A minibinder against a Sulfurovum choline/ethanolamine kinase family protein

The target, a choline/ethanolamine kinase family protein from Sulfurovum sp., or possibly one domain of it: MIDQLHKHPFFEEKHITSWGPVETQGFCNENYLVIADQKKYIVRKFLRIDIDRNFEYYVHTLAFNEGITSELLAFDADNGMSISEFLEGVHKDKCTKNDFILLADTLRKVHSIKIETKPINIEIKNQSVEVKKAWQVITQYDRELVLCHNDLNPKNILFSDAVKFIDWEYAGVNDRYFDLACVCVEFKLKPIEEQYFLESYFQSKKSNEDKLRAYKLLYKELYKEWFLNNKTQE

The starting binder, 73 residues long: MKRLSLEEFLRLVKGARRKRAREVYERYLSLEGGRFKEVEVSFEIDEYGMYVAKIKGITKEGEVYRITYPIRD

Co-folded model of the target and the binder:
Amino acid sequence: MIDQLHKHPFFEEKHITSWGPVETQGFCNENYLVIADQKKYIVRKFLRIDIDRNFEYYVHTLAFNEGITSELLAFDADNGMSISEFLEGVHKDKCTKNDFILLADTLRKVHSIKIETKPINIEIKNQSVEVKKAWQVITQYDRELVLCHNDLNPKNILFSDAVKFIDWEYAGVNDRYFDLACVCVEFKLKPIEEQYFLESYFQSKKSNEDKLRAYKLLYKELYKEWFLNNKTQE
Amino acid sequence: MKRLSLEEFLRLVKGARRKRAREVYERYLSLEGGRFKEVEVSFEIDEYGMYVAKIKGITKEGEVYRITYPIRD
């Protein structure tokens, strides 16, 4: 890894003083914190080849223009690498009321980004009665298609005086309730916390509890299938 | 997707993008002659409508780097 950093044109004439993994267990990426000339960078090495990295950089740049993510400084599809500025902040497992307000505000900004592309396909191999019922519920309601992050787990959310999202590799047009469900499941929100989060997100509009419940079930099943399909070949 | 020179690109963009385009161009072209035997910097409006710099570097050992840098507003 360090030899690849020194050889990369982005780091040419920069003095790297420190480097190391910030997370080594992601399926799709390895992330490294690199310090060069007293500046912090995140270097991502792409592990997965079936992800549209050009689309990822596009979404990442749109999100940066909205002030909700890091600046992308170099995108190198051939060497499977990207370099961004480091974002200060902390990851949280538990949110305060103010945290939910900030999280909801950032999520509304993502969902307001205008993008014209085909919605992602949610494919779940398990066709249990519960999964089929969840789809039946979802299809009874209007599709609320927006740009979604699609992977809002705590490691991709940074808290400071604002909330920012990182890791846009799964981003795409999807129903807003998929992102909402992801937050609810990943933070293990209790019913009262879930209600508060949804009130923060929807503000004066009413949330659809049946739709959310259905998407939470689909998200859990999708995560399970993802884990089984993407455990390392060791 | 038309490969543009710096001069051609500067005629298409305003404000902060002009400054950033010059900075990227100058920085990467300056690498030619050291470890890089060839450095080429061009610009384009990509298939998503984004303004980007395209950098191609070839090392003296023949390693090829192709970098996209979004030129932000």

The site has three parts. The target's K7 to K14 segment offers P9 and F10 among charged side chains, and faces the binder's second helix and the loop after it. The target's L73 to D76 strand lies beside the binder's third strand, with a backbone hydrogen bond between target F75 and binder T68. A target helix carrying Y57, Y58 and T61 meets binder Y48, M50 and P70.

All the structures and binding outcomes here come from computation, and none has been measured. Each trial makes one mutation in the running best, which is initially the starting binder.

1. L31R puts a long cation in the binder's second helix, where leucine rests against target P9, E12 and E13. I read the prediction as a large loss for binding. The complex has no reliable geometry, but I suspect the nearby glutamates cannot compensate for lost nonpolar contact with the proline.

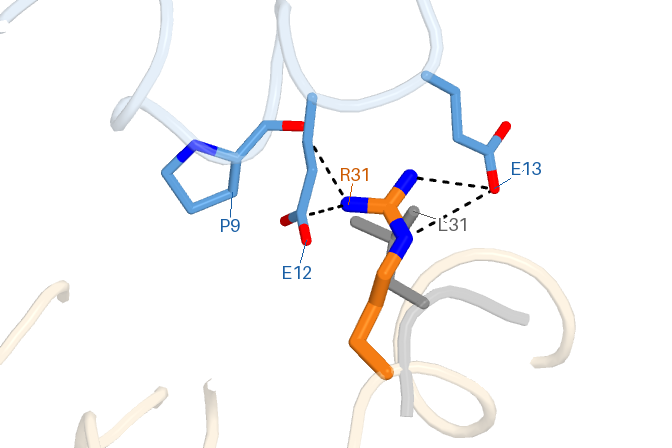
L31R near target P9, E12 and E13, with the old side chain gray, the new one orange and target residues blue. In every panel, a dashed line is a polar contact in that particular model; only those that persist from model to model count as bonds in the text.

2. Y65H changes a third-strand tyrosine that hydrogen-bonds to the backbone of target K7 and lies against K7, H8, P9 and N79. For this binder, the mutation is predicted to hinder binding severely. No dependable placement emerges; the smaller, more polar ring probably covers this patch poorly.

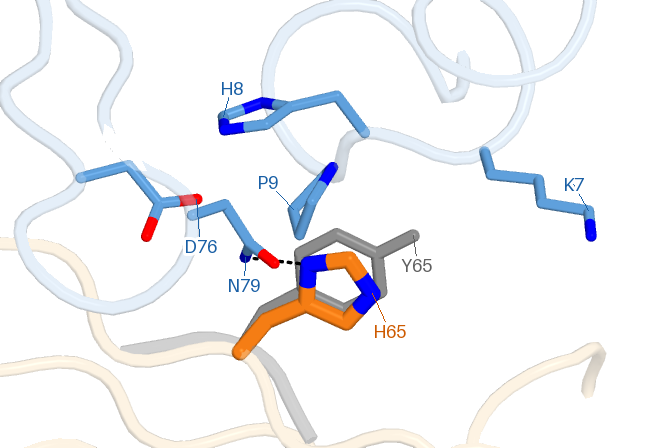
Y65H beside target K7, H8, P9, D76 and N79.

3. R35Q neutralizes a loop arginine that forms a salt bridge with target E12, leans on K7 and hydrogen-bonds to its backbone. At a glance, this seems to hurt predicted binding badly, and the docking becomes uncertain. Glutamine cannot form the salt bridge and may be too short to reach the backbone.

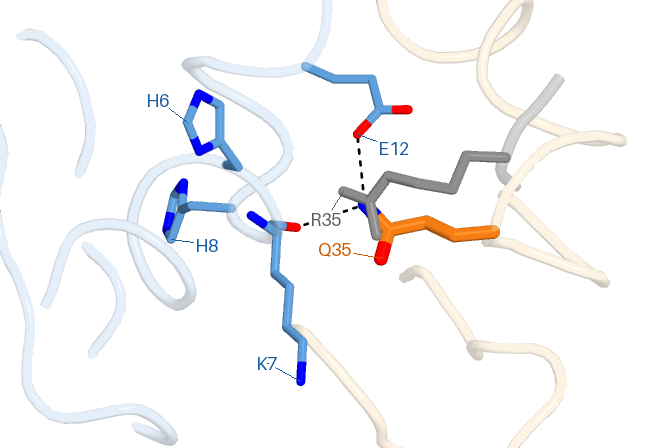
R35Q with target H6, K7, H8 and E12.

4. E63L replaces the third-strand glutamate that pairs with target K7. Predicted engagement is reduced relative to the running best. The new contacts cannot be trusted, though losing the lysine's charge partner is a plausible cause.

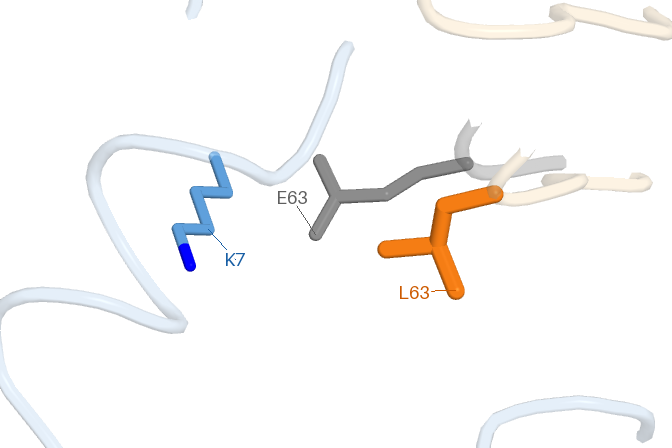
E63L next to target K7.

5. L31N tries a small amide in place of the leucine against target P9, E12 and E13. With it, the binder is expected to hold the target less firmly. Its position is again unresolved, and a polar group is probably a poor match for the proline ring.

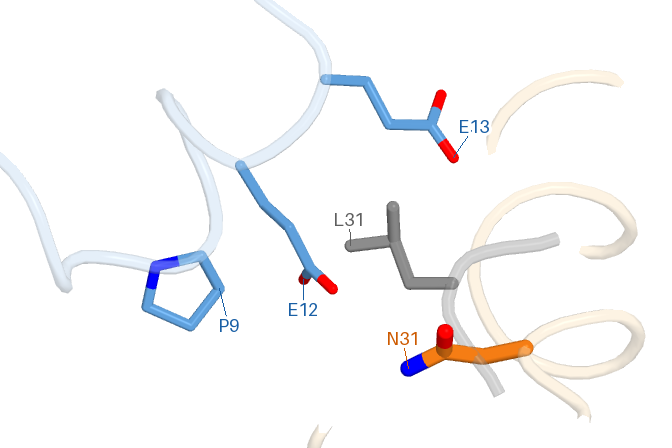
L31N facing target P9, E12 and E13.

6. R66K keeps the positive charge at a third-strand position that forms a salt bridge with target D78. The computed verdict is strongly stabilizing for binding, and this becomes the running best. The lysine only grazes target F75, D76 and D78, so the contacts do not explain the gain.

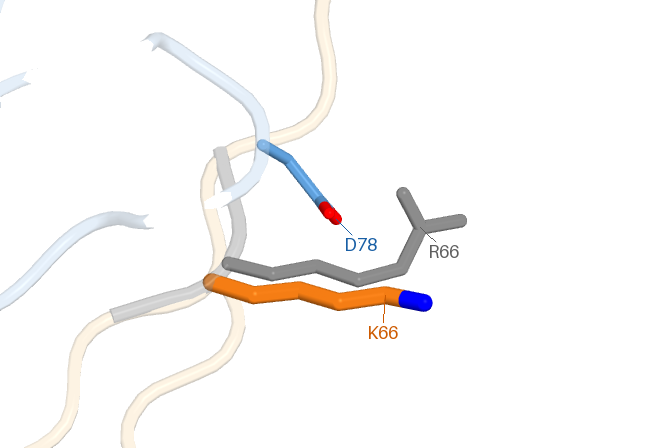
R66K beside target D78.

7. Y48M exchanges a loop tyrosine lying against target Y58 for a flexible side chain. As I see it, the prediction is a large loss for binding. Methionine still reaches Y58, but binder P70 loses its packing with target T61, as does binder R72 with target E71. The ring may help seat this end of the binder.

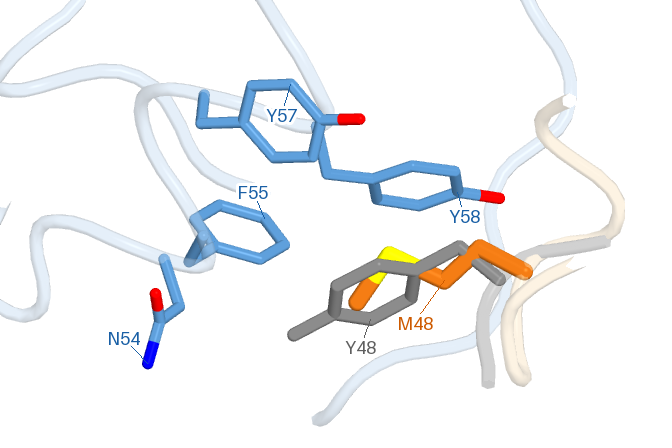
Y48M with target N54, F55, Y57 and Y58.

8. Y69V shrinks the third-strand residue resting on target L73. The mutation is predicted to be roughly binding-neutral and is not kept. Valine just brushes target L73 and A74, while binder Y65 and P70 lose touch with target N79 and T61, respectively. Valine's preference for strands may offset those losses.

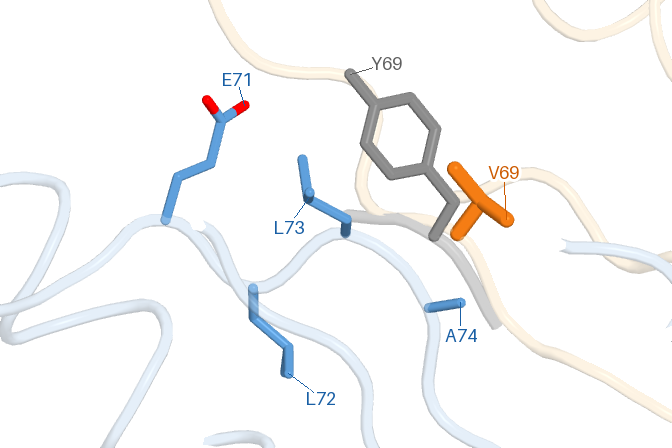
Y69V alongside target E71, L72, L73 and A74.

9. L31S cuts the leucine over target P9, E12 and E13 down to a serine. This seems to hurt modelled binding greatly. Serine makes no lasting contact, binder Y28 leaves target F10, and binder R27 loses its hydrogen bond to the target's E12 backbone. The helix appears to loosen, which new contacts from binder K66 and Y69 to target D78 and A74 do not make up for.

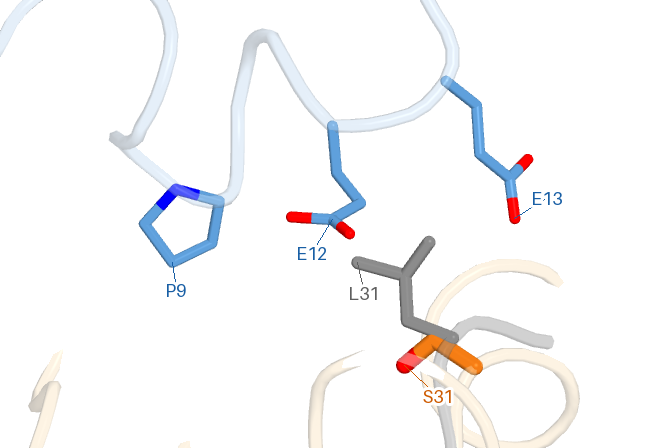
L31S opposite target P9, E12 and E13.

10. D46M replaces a first-strand aspartate that hydrogen-bonds to target Y57. Computed engagement falls far below that of the running best, with no credible bound arrangement. The likely cost is the loss of a good acceptor for the tyrosine hydroxyl.

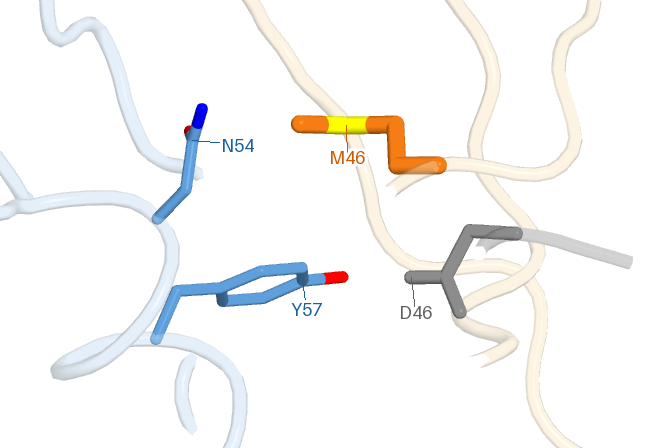
D46M near target N54 and Y57.

11. Y65F removes the hydroxyl from the tyrosine that bonds to the target's K7 backbone and contacts H8, P9 and N79. The binder is predicted to hold the target less firmly. Phenylalanine sits against K7, H8 and P9 but lacks the hydrogen bond and the N79 contact, suggesting that the hydroxyl contributes alongside the ring.

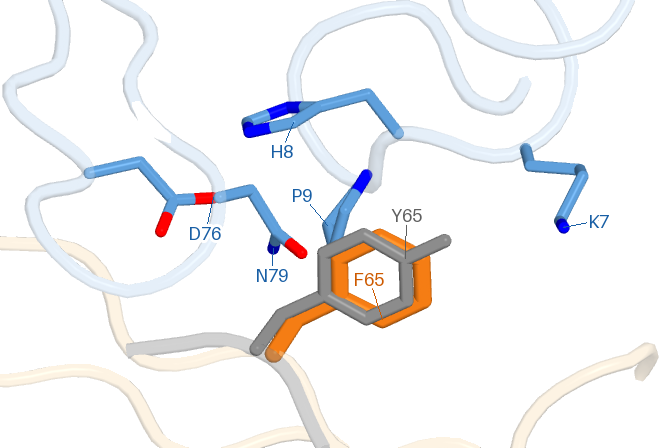
Y65F among target K7, H8, P9, D76 and N79.

12. F36N puts an amide where a loop phenylalanine covers target P9 and E12. The modelled verdict is strongly destabilizing for binding. The binder cannot be placed with confidence; as at binder position 31, I suspect the proline needs a nonpolar cover.

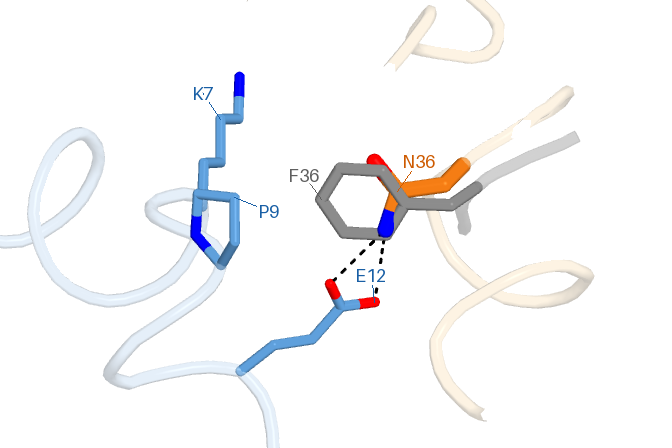
F36N with target K7, P9 and E12.

13. Y48T swaps the ring against target Y58 for a short, branched side chain. To my eye, this is a large predicted loss for binding. Threonine touches target Y58 and L62, but binder M50, T68 and P70 lose packing with target Y58, F75 and Y57, respectively. As with methionine, touching Y58 seems insufficient to keep the neighbors seated.

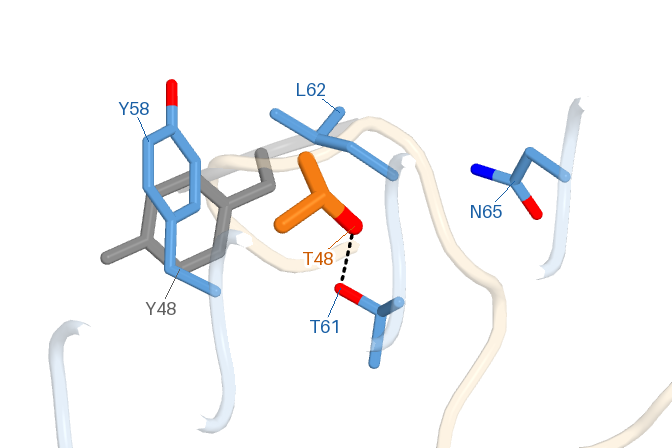
Y48T near target Y58, T61, L62 and N65, with the old binder superimposed on the new pose.

14. P70F enlarges a third-strand proline nestled against target Y57 and T61. For this binder, that is expected to hinder binding greatly. The ring reaches target Y57 and L72 through F75, and binder K66 and Y69 gain target D78 and F10. However, binder Y65 loses its hydrogen bond, and binder I67 and Y69 leave target A74 and L73. The bulk probably shifts the strand.

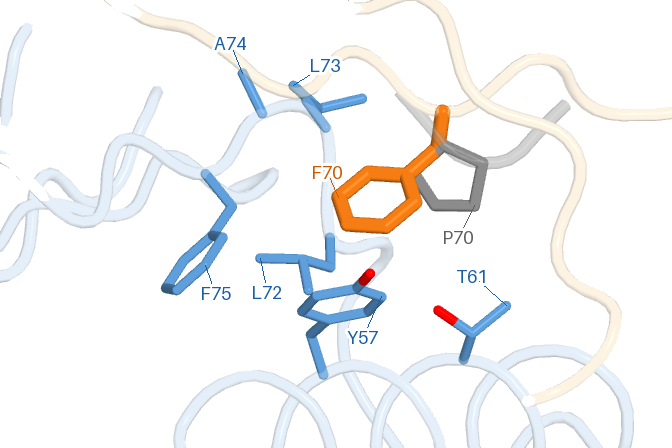
P70F with target Y57, T61 and L72 through F75.

15. Y69F takes the hydroxyl off the tyrosine on target L73. Predicted binding appears to suffer badly. The ring moves to target A74, binder I67 trades A74 for D76, and binder L31 and F36 lose target P9 and E12, respectively. Since valine is tolerated without a hydroxyl, this rearrangement is the likelier cause.

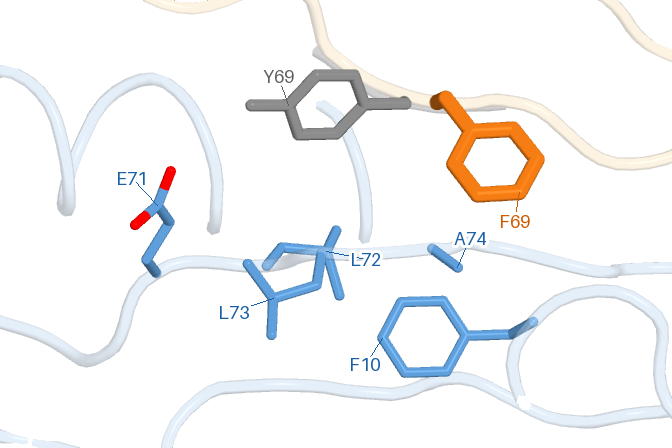
Y69F beside target F10 and E71 through A74.

16. G57A adds a methyl group to a second-strand glycine of the binder that has no consistent target contact. Predicted engagement improves, and the mutation joins R66K in the running best. Alanine only skims target P9; it may fill a small gap or stiffen the strand.

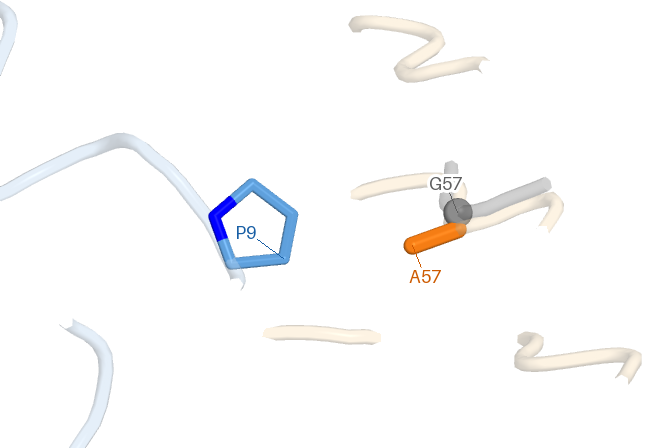
G57A next to target P9.

17. A57K replaces that alanine, in light contact with target P9, with a long, charged side chain. The binder is expected to hold the target far less firmly, so alanine stays. No convincing complex forms, perhaps because lysine crowds the packing around the proline.

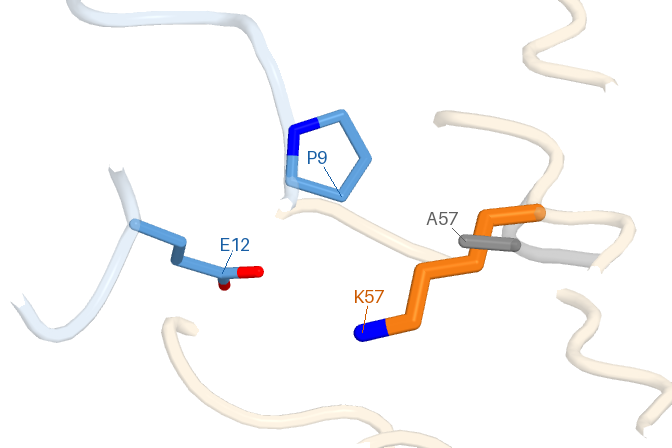
A57K near target P9 and E12.

The best design overall is R66K/G57A, with a confidently modelled interface and predicted binding far better than at the start: MKRLSLEEFLRLVKGARRKRAREVYERYLSLEGGRFKEVEVSFEIDEYGMYVAKIKAITKEGEVYKITYPIRD

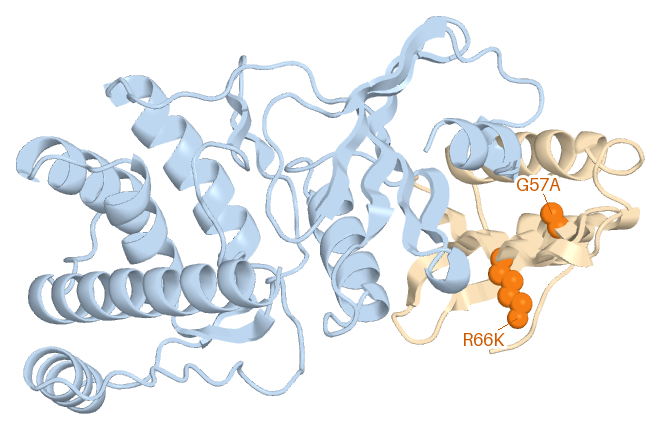
The final complex, with the target pale blue, the binder pale orange and the R66K/G57A side chains as orange spheres.

The predictions favor a nonpolar cover over target P9, built from binder Y28, L31, F36, Y65 and I67. Around it they prefer binder R35 paired with target E12, tyrosine over phenylalanine or histidine at binder position 65, and alanine over glycine or lysine at 57. Along the binder's third strand, T68 pairs with target F75, lysine beats arginine at 66, and 69 takes tyrosine or valine but not phenylalanine. Against the target helix, the preferred binder residues are the aromatic Y48 and the compact P70.

The predictions argue against polar replacements at binder positions 31 and 36, bulk at 57 or 70, and loss of the ring at 48. They also favor keeping binder D46 and E63 over the nonpolar replacements tried, although the final model shows neither their starting contacts nor the hydrogen bond from binder Y65, so those explanations remain tentative.